# Fitting a helical minibinder to FliW

How does a helix grip a surface where greasy side chains lie among acids and exposed backbone? It has to cover the nonpolar parts without stranding polar groups that would otherwise bond to water. That is the problem posed by this site on the flagellar assembly factor FliW from Chloroflexota, and our starting point is a 93-residue minibinder with three helices.

Target sequence: MERTAAATAPLNGAGADYEITVHFAGGLVGCADWEHFDIVTDAELSPLYLINCQDDPSIGFIGADPTVFKPDFCLQLSPEDEEQLGYPEFSDLLVLAIITPASSLGSAAEPTTSATINLLGPLVINLKRGIGRQVIQSEYTAHHSVGG

Starting binder: NKFNEKFQELIEFFKQLKRSVEKLIDKYVDEEVKEEVKQEAQILLIEYFLYFIEKLQKGKYNKENVRKMKEKIMAKVLKIIESKEKKKKKKKQ

The two are predicted to dock like this:
Amino acid sequence: MERTAAATAPLNGAGADYEITVHFAGGLVGCADWEHFDIVTDAELSPLYLINCQDDPSIGFIGADPTVFKPDFCLQLSPEDEEQLGYPEFSDLLVLAIITPASSLGSAAEPTTSATINLLGPLVINLKRGIGRQVIQSEYTAHHSVGG
Amino acid sequence: NKFNEKFQELIEFFKQLKRSVEKLIDKYVDEEVKEEVKQEAQILLIEYFLYFIEKLQKGKYNKENVRKMKEKIMAKVLKIIESKEKKKKKKKQ
């Protein structure tokens, strides 16, 4: 399987200011095999987070707070989402949207299209409980351009 | 392994470039537009970082292109600064 996201090497502990292990019961939409993740960042990597799969070390993503790219983003949780997240307070939540790298034609030295961030299916994490859920935000697109 | 080494190089390049850009903005950009310039520059840096990660994943990583790109990115940051200061001047007129 070719990887379609960021490198899978964990940054666990080395230079990281922040690392948490999170369990996504039932995995991510489209792939139930990916349930256990390490989420890693530091002050210099901000606002990006590395999201490394423990179940398959070749799987990893880059994510960011959706409000970095869409300042008016507003998270909506259904009653089922709240139950599955352990009835969190909003202050307990970390919200990360997965970023897909820009595409380029041939050997071009710069991107020819903008990278996109998935606002339709952000990862919502209860930091107090170490659990997470990919939550559908039907009012948003899966391919929001990070450039604008 | 070589992929992990190159990935760490890209992370370090991103961090170094971010520091350089933030220092430039902090020193020379008017407070009235500083945060707006920082946000737009940050998005630019993220786009290039993700672009080179995609090249690394496809086995098309070229360290020389990353080095040459630093100059191009800095030029684009200067254009962001110029654009935001021009808009500030227009609003005050």

Every structure here, and every gain, loss or tie, is a computed estimate rather than a measurement. Each mutant is built from the incumbent, the best design so far, and compared with it. Replacements are always in the binder.

## Mutant 1

Ile11 to Phe, Arg19 to Ser and Tyr48 to Lys are together predicted to diminish binding sharply. In helix 1, Ile11 only grazes FliW's Leu50, while Arg19 forms a salt bridge with its Glu44. Tyr48, in helix 2, hydrogen-bonds to the target's Glu110 and lies against Pro111. Serine cannot make a salt bridge and lysine has no ring to pack, but the mutant yields no reliable pose, so the blame cannot be assigned.

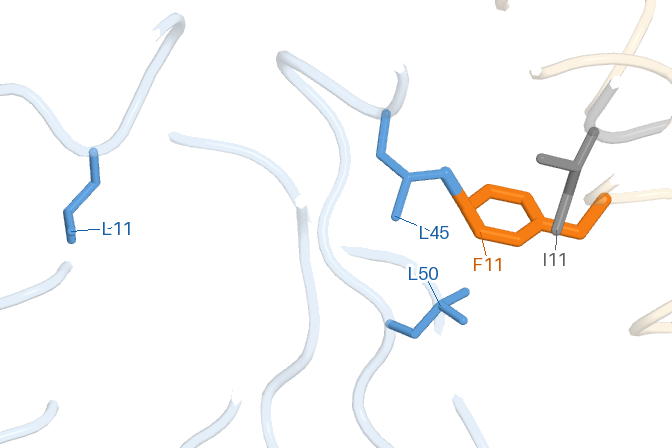
Ile11 to Phe near target Leu11, Leu45 and Leu50, with the old side chain gray, the new one orange and target residues blue. Throughout, dashed lines are the polar contacts of just the one model drawn; the description keeps to bonds found in a majority of the models.

## Mutant 2

With Gln8 to Asn and Ile43 to Tyr, the design is less likely to bind, by the model. Position 8 goes from no stable contact to brushing FliW's Leu11. Ile43, in helix 2, rests on the target's Phe69 and Val146. Tyrosine keeps Phe69 and hydrogen-bonds to the Val68 backbone, but gives up Val146. The binder's Phe14 and Tyr51 also lose contacts, suggesting that the larger ring disturbs the fit.

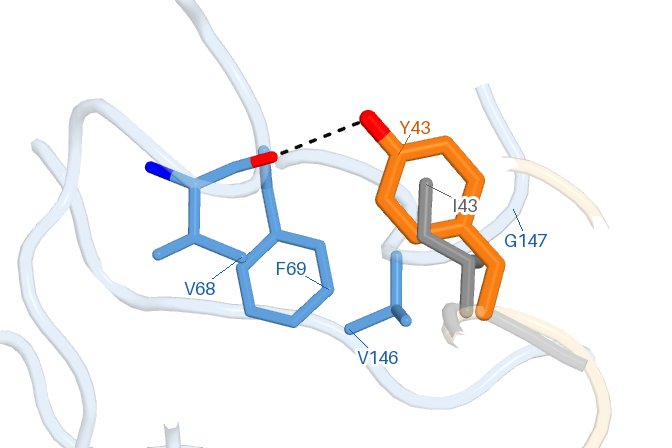
Ile43 to Tyr beside target Val68, Phe69 and Val146.

## Mutant 3

Gln42 to Ala, Glu47 to Leu and Tyr51 to Phe, all in helix 2, are predicted to diminish binding. In the incumbent, Gln42 lies against FliW's Pro47, Glu47 hydrogen-bonds to its Ser114 and Ala115 backbone, and Tyr51 bonds to its backbone at Ala108 and Glu110. Stripping away the carboxylate and hydroxyl could leave those partners unsatisfied, though there is no trustworthy pose to check.

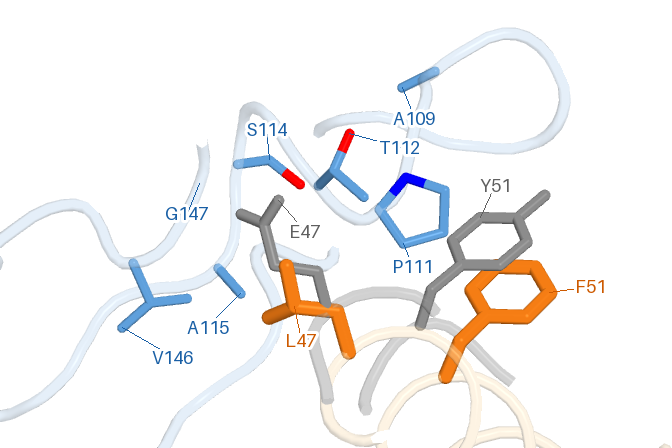
Tyr51 to Phe and Glu47 to Leu, with target Ala109, Pro111, Ser114 and Ala115.

## Mutant 4

Leu50 to Met, on its own, is predicted to boost binding greatly. The helix 2 leucine sits on a nonpolar patch formed by FliW's Ile62, Ile99 and Pro101. Methionine keeps these contacts and reaches the target's Ala115 too, probably because its longer, unbranched chain fills the space better. The binder's Glu47 gains a hydrogen bond to the target's Gly147 backbone, although Tyr48 lets go of the target's Glu110. This mutant becomes the incumbent.

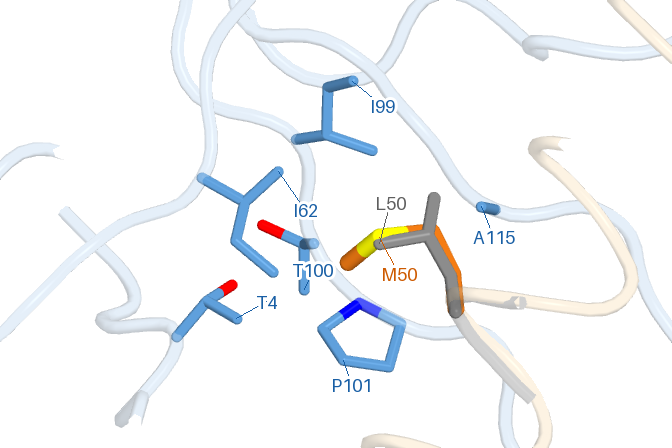
Leu50 to Met among target Ile62, Ile99, Pro101 and Ala115.

## Mutant 5

Glu54 to Asp, Met69 to Leu and Lys76 to Arg leave predicted binding about the same, and the incumbent stays. The shorter Asp54 still touches FliW's Pro101 but no longer reaches Ser103 or Ser104. In helix 3, Leu69 only skims the target's Ala109, and Arg76 drops the lysine's salt bridge to its Glu110. These contacts appear to be expendable.

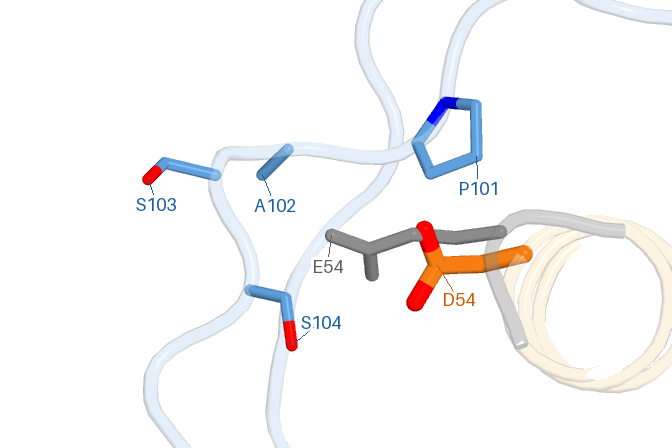
Glu54 to Asp beside target Pro101, Ser103 and Ser104.

## Mutant 6

Combining Gln42 to Met, Ile43 to Val and Met50 to Lys makes the design far less likely to bind, by the model. No dependable pose emerges. Valine offers less surface to FliW's Phe69 and Val146, but the chief suspect is lysine. Although similar to methionine in length, it would bring a charge into the target's Ile62 and Ile99 patch, where shedding water is costly.

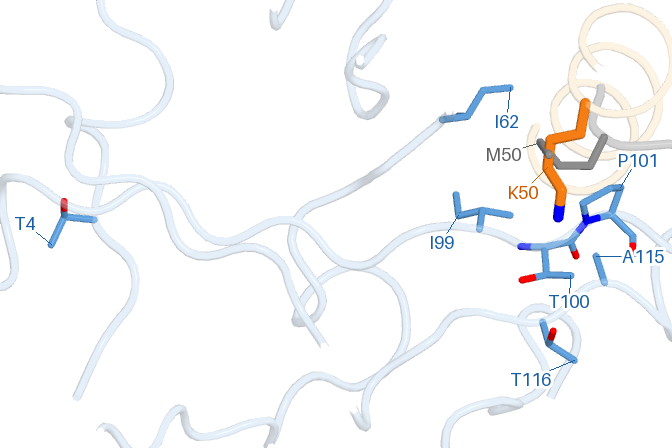
Met50 to Lys among target Ile62, Ile99, Pro101 and Ala115.

## Mutant 7

Glu47 to Asp has no clear effect on predicted binding and is not kept. Aspartate preserves the hydrogen bond to FliW's Ser114 and trades the backbone bond at Gly147 for one at Ala115. A carboxylate of either length seems able to find partners here.

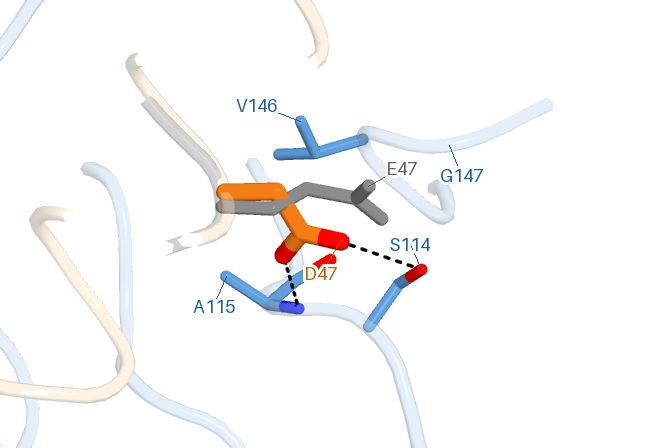
Glu47 to Asp near target Ser114, Ala115 and Gly147.

## Mutant 8

With Asn4 to Ser, Lys18 to Asn and Lys72 to Asn, the design is about as likely to bind as the incumbent, by the model, and is set aside. Position 4 has no lasting contact either way. Lys18, in helix 1, donates hydrogen bonds to FliW's backbone at Ala43 and Ser46, and asparagine bonds to the Glu44 backbone instead. Losing the salt bridge from Lys72 to the target's Glu110 has no evident cost, perhaps because exposed charges are already well served by water.

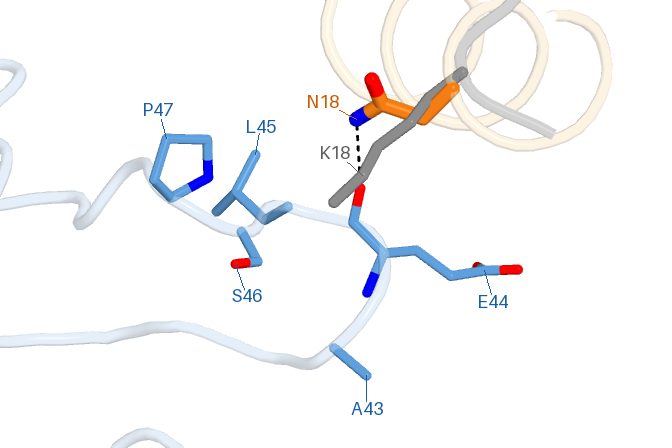
Lys18 to Asn along the target loop from Ala43 to Pro47.

## Mutant 9

The model predicts that Phe3 to Met, Lys15 to Arg and Arg19 to Tyr diminish binding. Position 3 is not engaged before or after. The incumbent's Lys15 pairs with FliW's Asp42, and its Arg19 with Glu44. In the mutant, Arg15 turns to Glu44 and Tyr19 finds no steady partner. Leaving the target's Asp42 without its salt bridge may explain the decline.

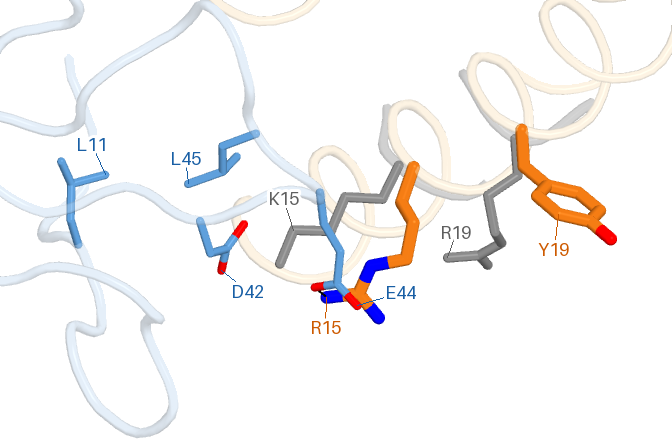
Lys15 to Arg and Arg19 to Tyr near target Asp42, Glu44 and Leu45.

## Mutant 10

Phe7 to Ile and Tyr28 to Asn, both in helix 1, are predicted to boost binding. Phe7 rests on FliW's Leu50, whereas isoleucine only brushes Leu50 and Ile62. Position 28 makes no stable contact in either form. The gain seems to lie at the binder's N-terminus, where Asn1 now meets the target's Asn52, Cys53 and Pro57. A smaller residue at 7 may let this end settle, though neither replacement is tested alone. Both pass into the new incumbent.

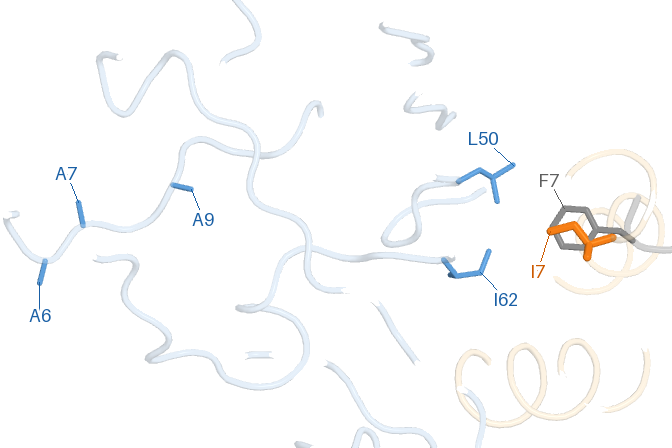
Phe7 to Ile near target Leu50 and Ile62.

## Mutant 11

Phe3 to Lys, Asn4 to Asp and Lys15 to Tyr give a design that is much less likely to bind, by the model. In the current incumbent, Phe3 lies along FliW's strand from Ile59 to Ile62 and makes a backbone hydrogen bond with Pro57, while Asn4 bonds to the target's Asn52. Neither charged replacement keeps its hold. Tyr15 still touches the target's Glu44 but cannot form the salt bridge to Asp42. The pose shifts, and Asn1 loses its contacts too.

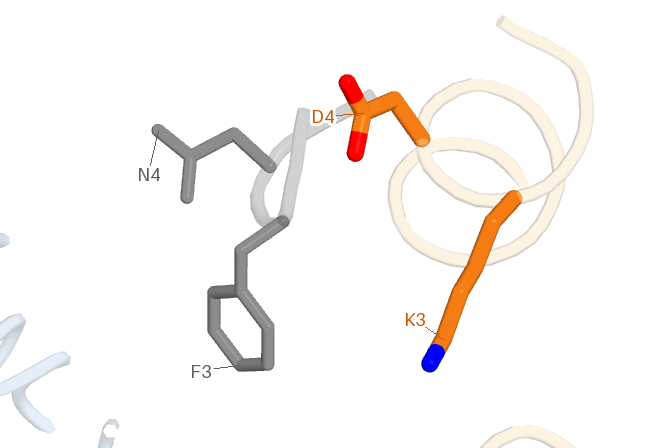
Phe3 to Lys and Asn4 to Asp, with the old binder laid onto the new pose and no target residue close enough to draw.

## Mutant 12

Ile46 to Thr with Tyr48 to Leu is predicted to diminish binding severely. Ile46, in helix 2, nestles against FliW's Pro47, Leu48 and Phe69, and the smaller, more polar threonine retains only Phe69. Leucine at 48 loses both the tyrosine's hydrogen bond to the target's Glu110 and its contact with Pro111. The binder shifts and its N-terminal contacts slip, plausibly a result of weakening these neighboring holds together.

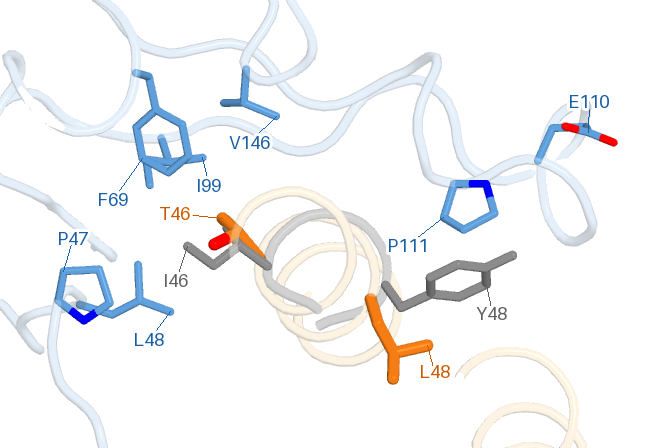
Ile46 to Thr and Tyr48 to Leu, with target Pro47, Leu48, Phe69, Glu110 and Pro111.

## Mutant 13

Pairing Arg19 to Tyr with Glu47 to Pro leaves the design less likely to bind, by the model. Tyr19 again forfeits the salt bridge to FliW's Glu44. Pro47 still touches the target's Val146 but loses the hydrogen bond to Ser114. Proline also lacks the backbone NH that a helix relies on, so it may strain helix 2.

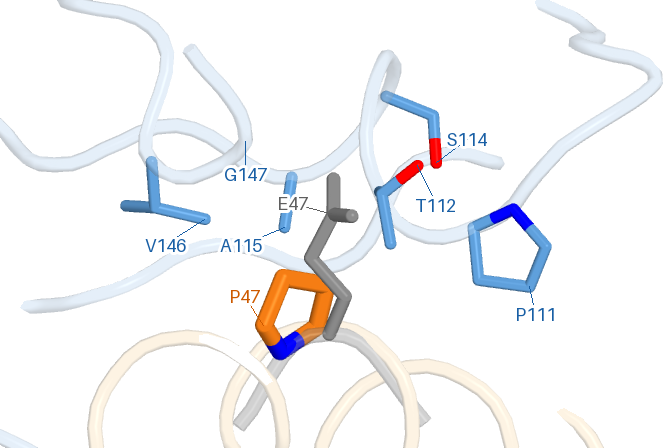
Glu47 to Pro near target Ser114, Ala115 and Val146.

## Mutant 14

Glu82 to Lys leaves predicted binding essentially unchanged, so the incumbent remains. Neither side chain at this helix 3 position makes lasting contact with FliW, which probably explains why even a charge reversal is tolerated.

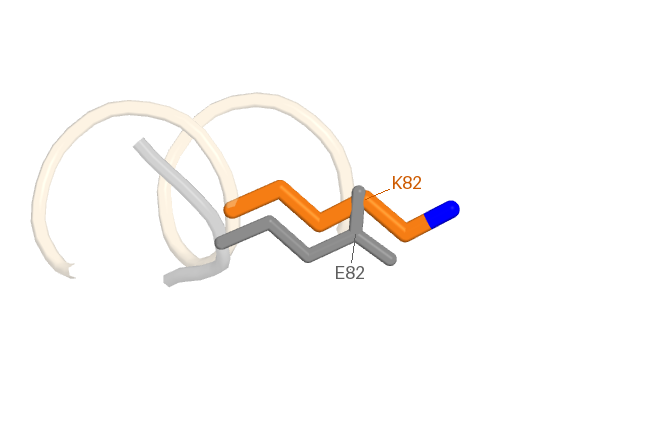
Glu82 to Lys, with no target residue near enough to draw.

## Mutant 15

Phe3 to Gln and Glu54 to Gln are jointly predicted to diminish binding. Gln54 keeps the contact with FliW's Pro101, and adds both packing with Leu105 and a hydrogen bond to the Ala102 backbone. Gln3, however, abandons the target strand that the phenylalanine covers, and Asn1 comes loose as well. Losing the ring is the likelier cause, and the new contacts evidently do not compensate.

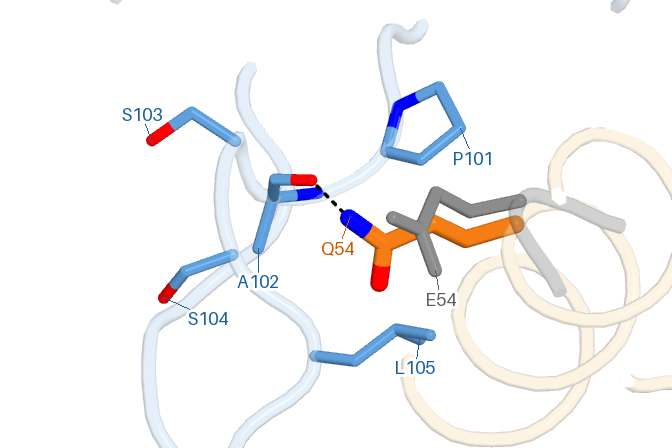
Glu54 to Gln beside target Pro101, Ala102 and Leu105.

## Mutant 16

Asn1 to Ser, Leu17 to Ala and Gln42 to Ile make the design more likely to bind, by the model, and all are kept. Ser1 retains only the contact with FliW's Asn52, and position 17 has no steady contact either way. Ile42 rests on the target's Pro47 as glutamine does, perhaps as a better nonpolar match. The binder's Lys18 gains a bond to the target's Ala43 backbone, but the contacts do not clearly account for the improvement.

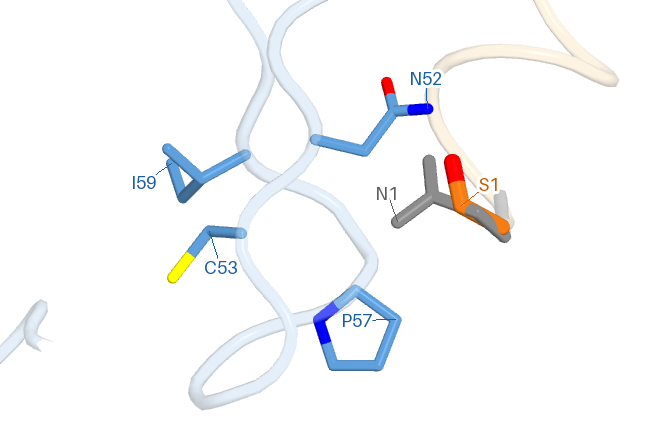
Asn1 to Ser near target Asn52, Cys53 and Pro57.

## What FliW wants from a binder

Mutant 16 is the best design overall. It carries Ser1, Ile7, Ala17, Asn28, Ile42 and Met50, has a confidently modelled interface, and is predicted to bind far better than the starting design.

Final binder: SKFNEKIQELIEFFKQAKRSVEKLIDKNVDEEVKEEVKQEAIILLIEYFMYFIEKLQKGKYNKENVRKMKEKIMAKVLKIIESKEKKKKKKKQ

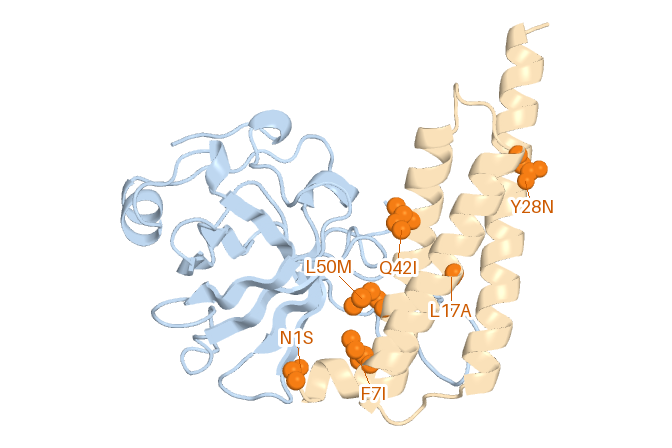
The final complex, with FliW pale blue, the binder pale orange and side chains that differ from the start as orange spheres.

The predictions favor a nonpolar center on helix 2. The clearest case is Met50, whose flexible chain covers the target's Ile62, Ile99, Pro101 and Ala115. Beside it, isoleucines at binder positions 42, 43 and 46 cover FliW's Pro47, Leu48, Phe69 and Val146. At the N-terminus, the favored pairing is an aromatic Phe3 on the target strand with the smaller Ile7 nearby.

Around this center, the model favors polar groups with partners: an acid of either length at binder position 47 for the target's Ser114, tyrosines at 48 and 51 for its loop around Glu110, and positive charges at 15 and 19 for its Asp42 and Glu44. The binder's helix 3 salt bridges seem to matter little.

The predictions argue against a charge at position 50, a bulky ring at 43, a small polar residue at 46, a proline at 47, and polar replacements for Phe3 once it is seated. These warnings all come from combined replacements, so they remain inferences.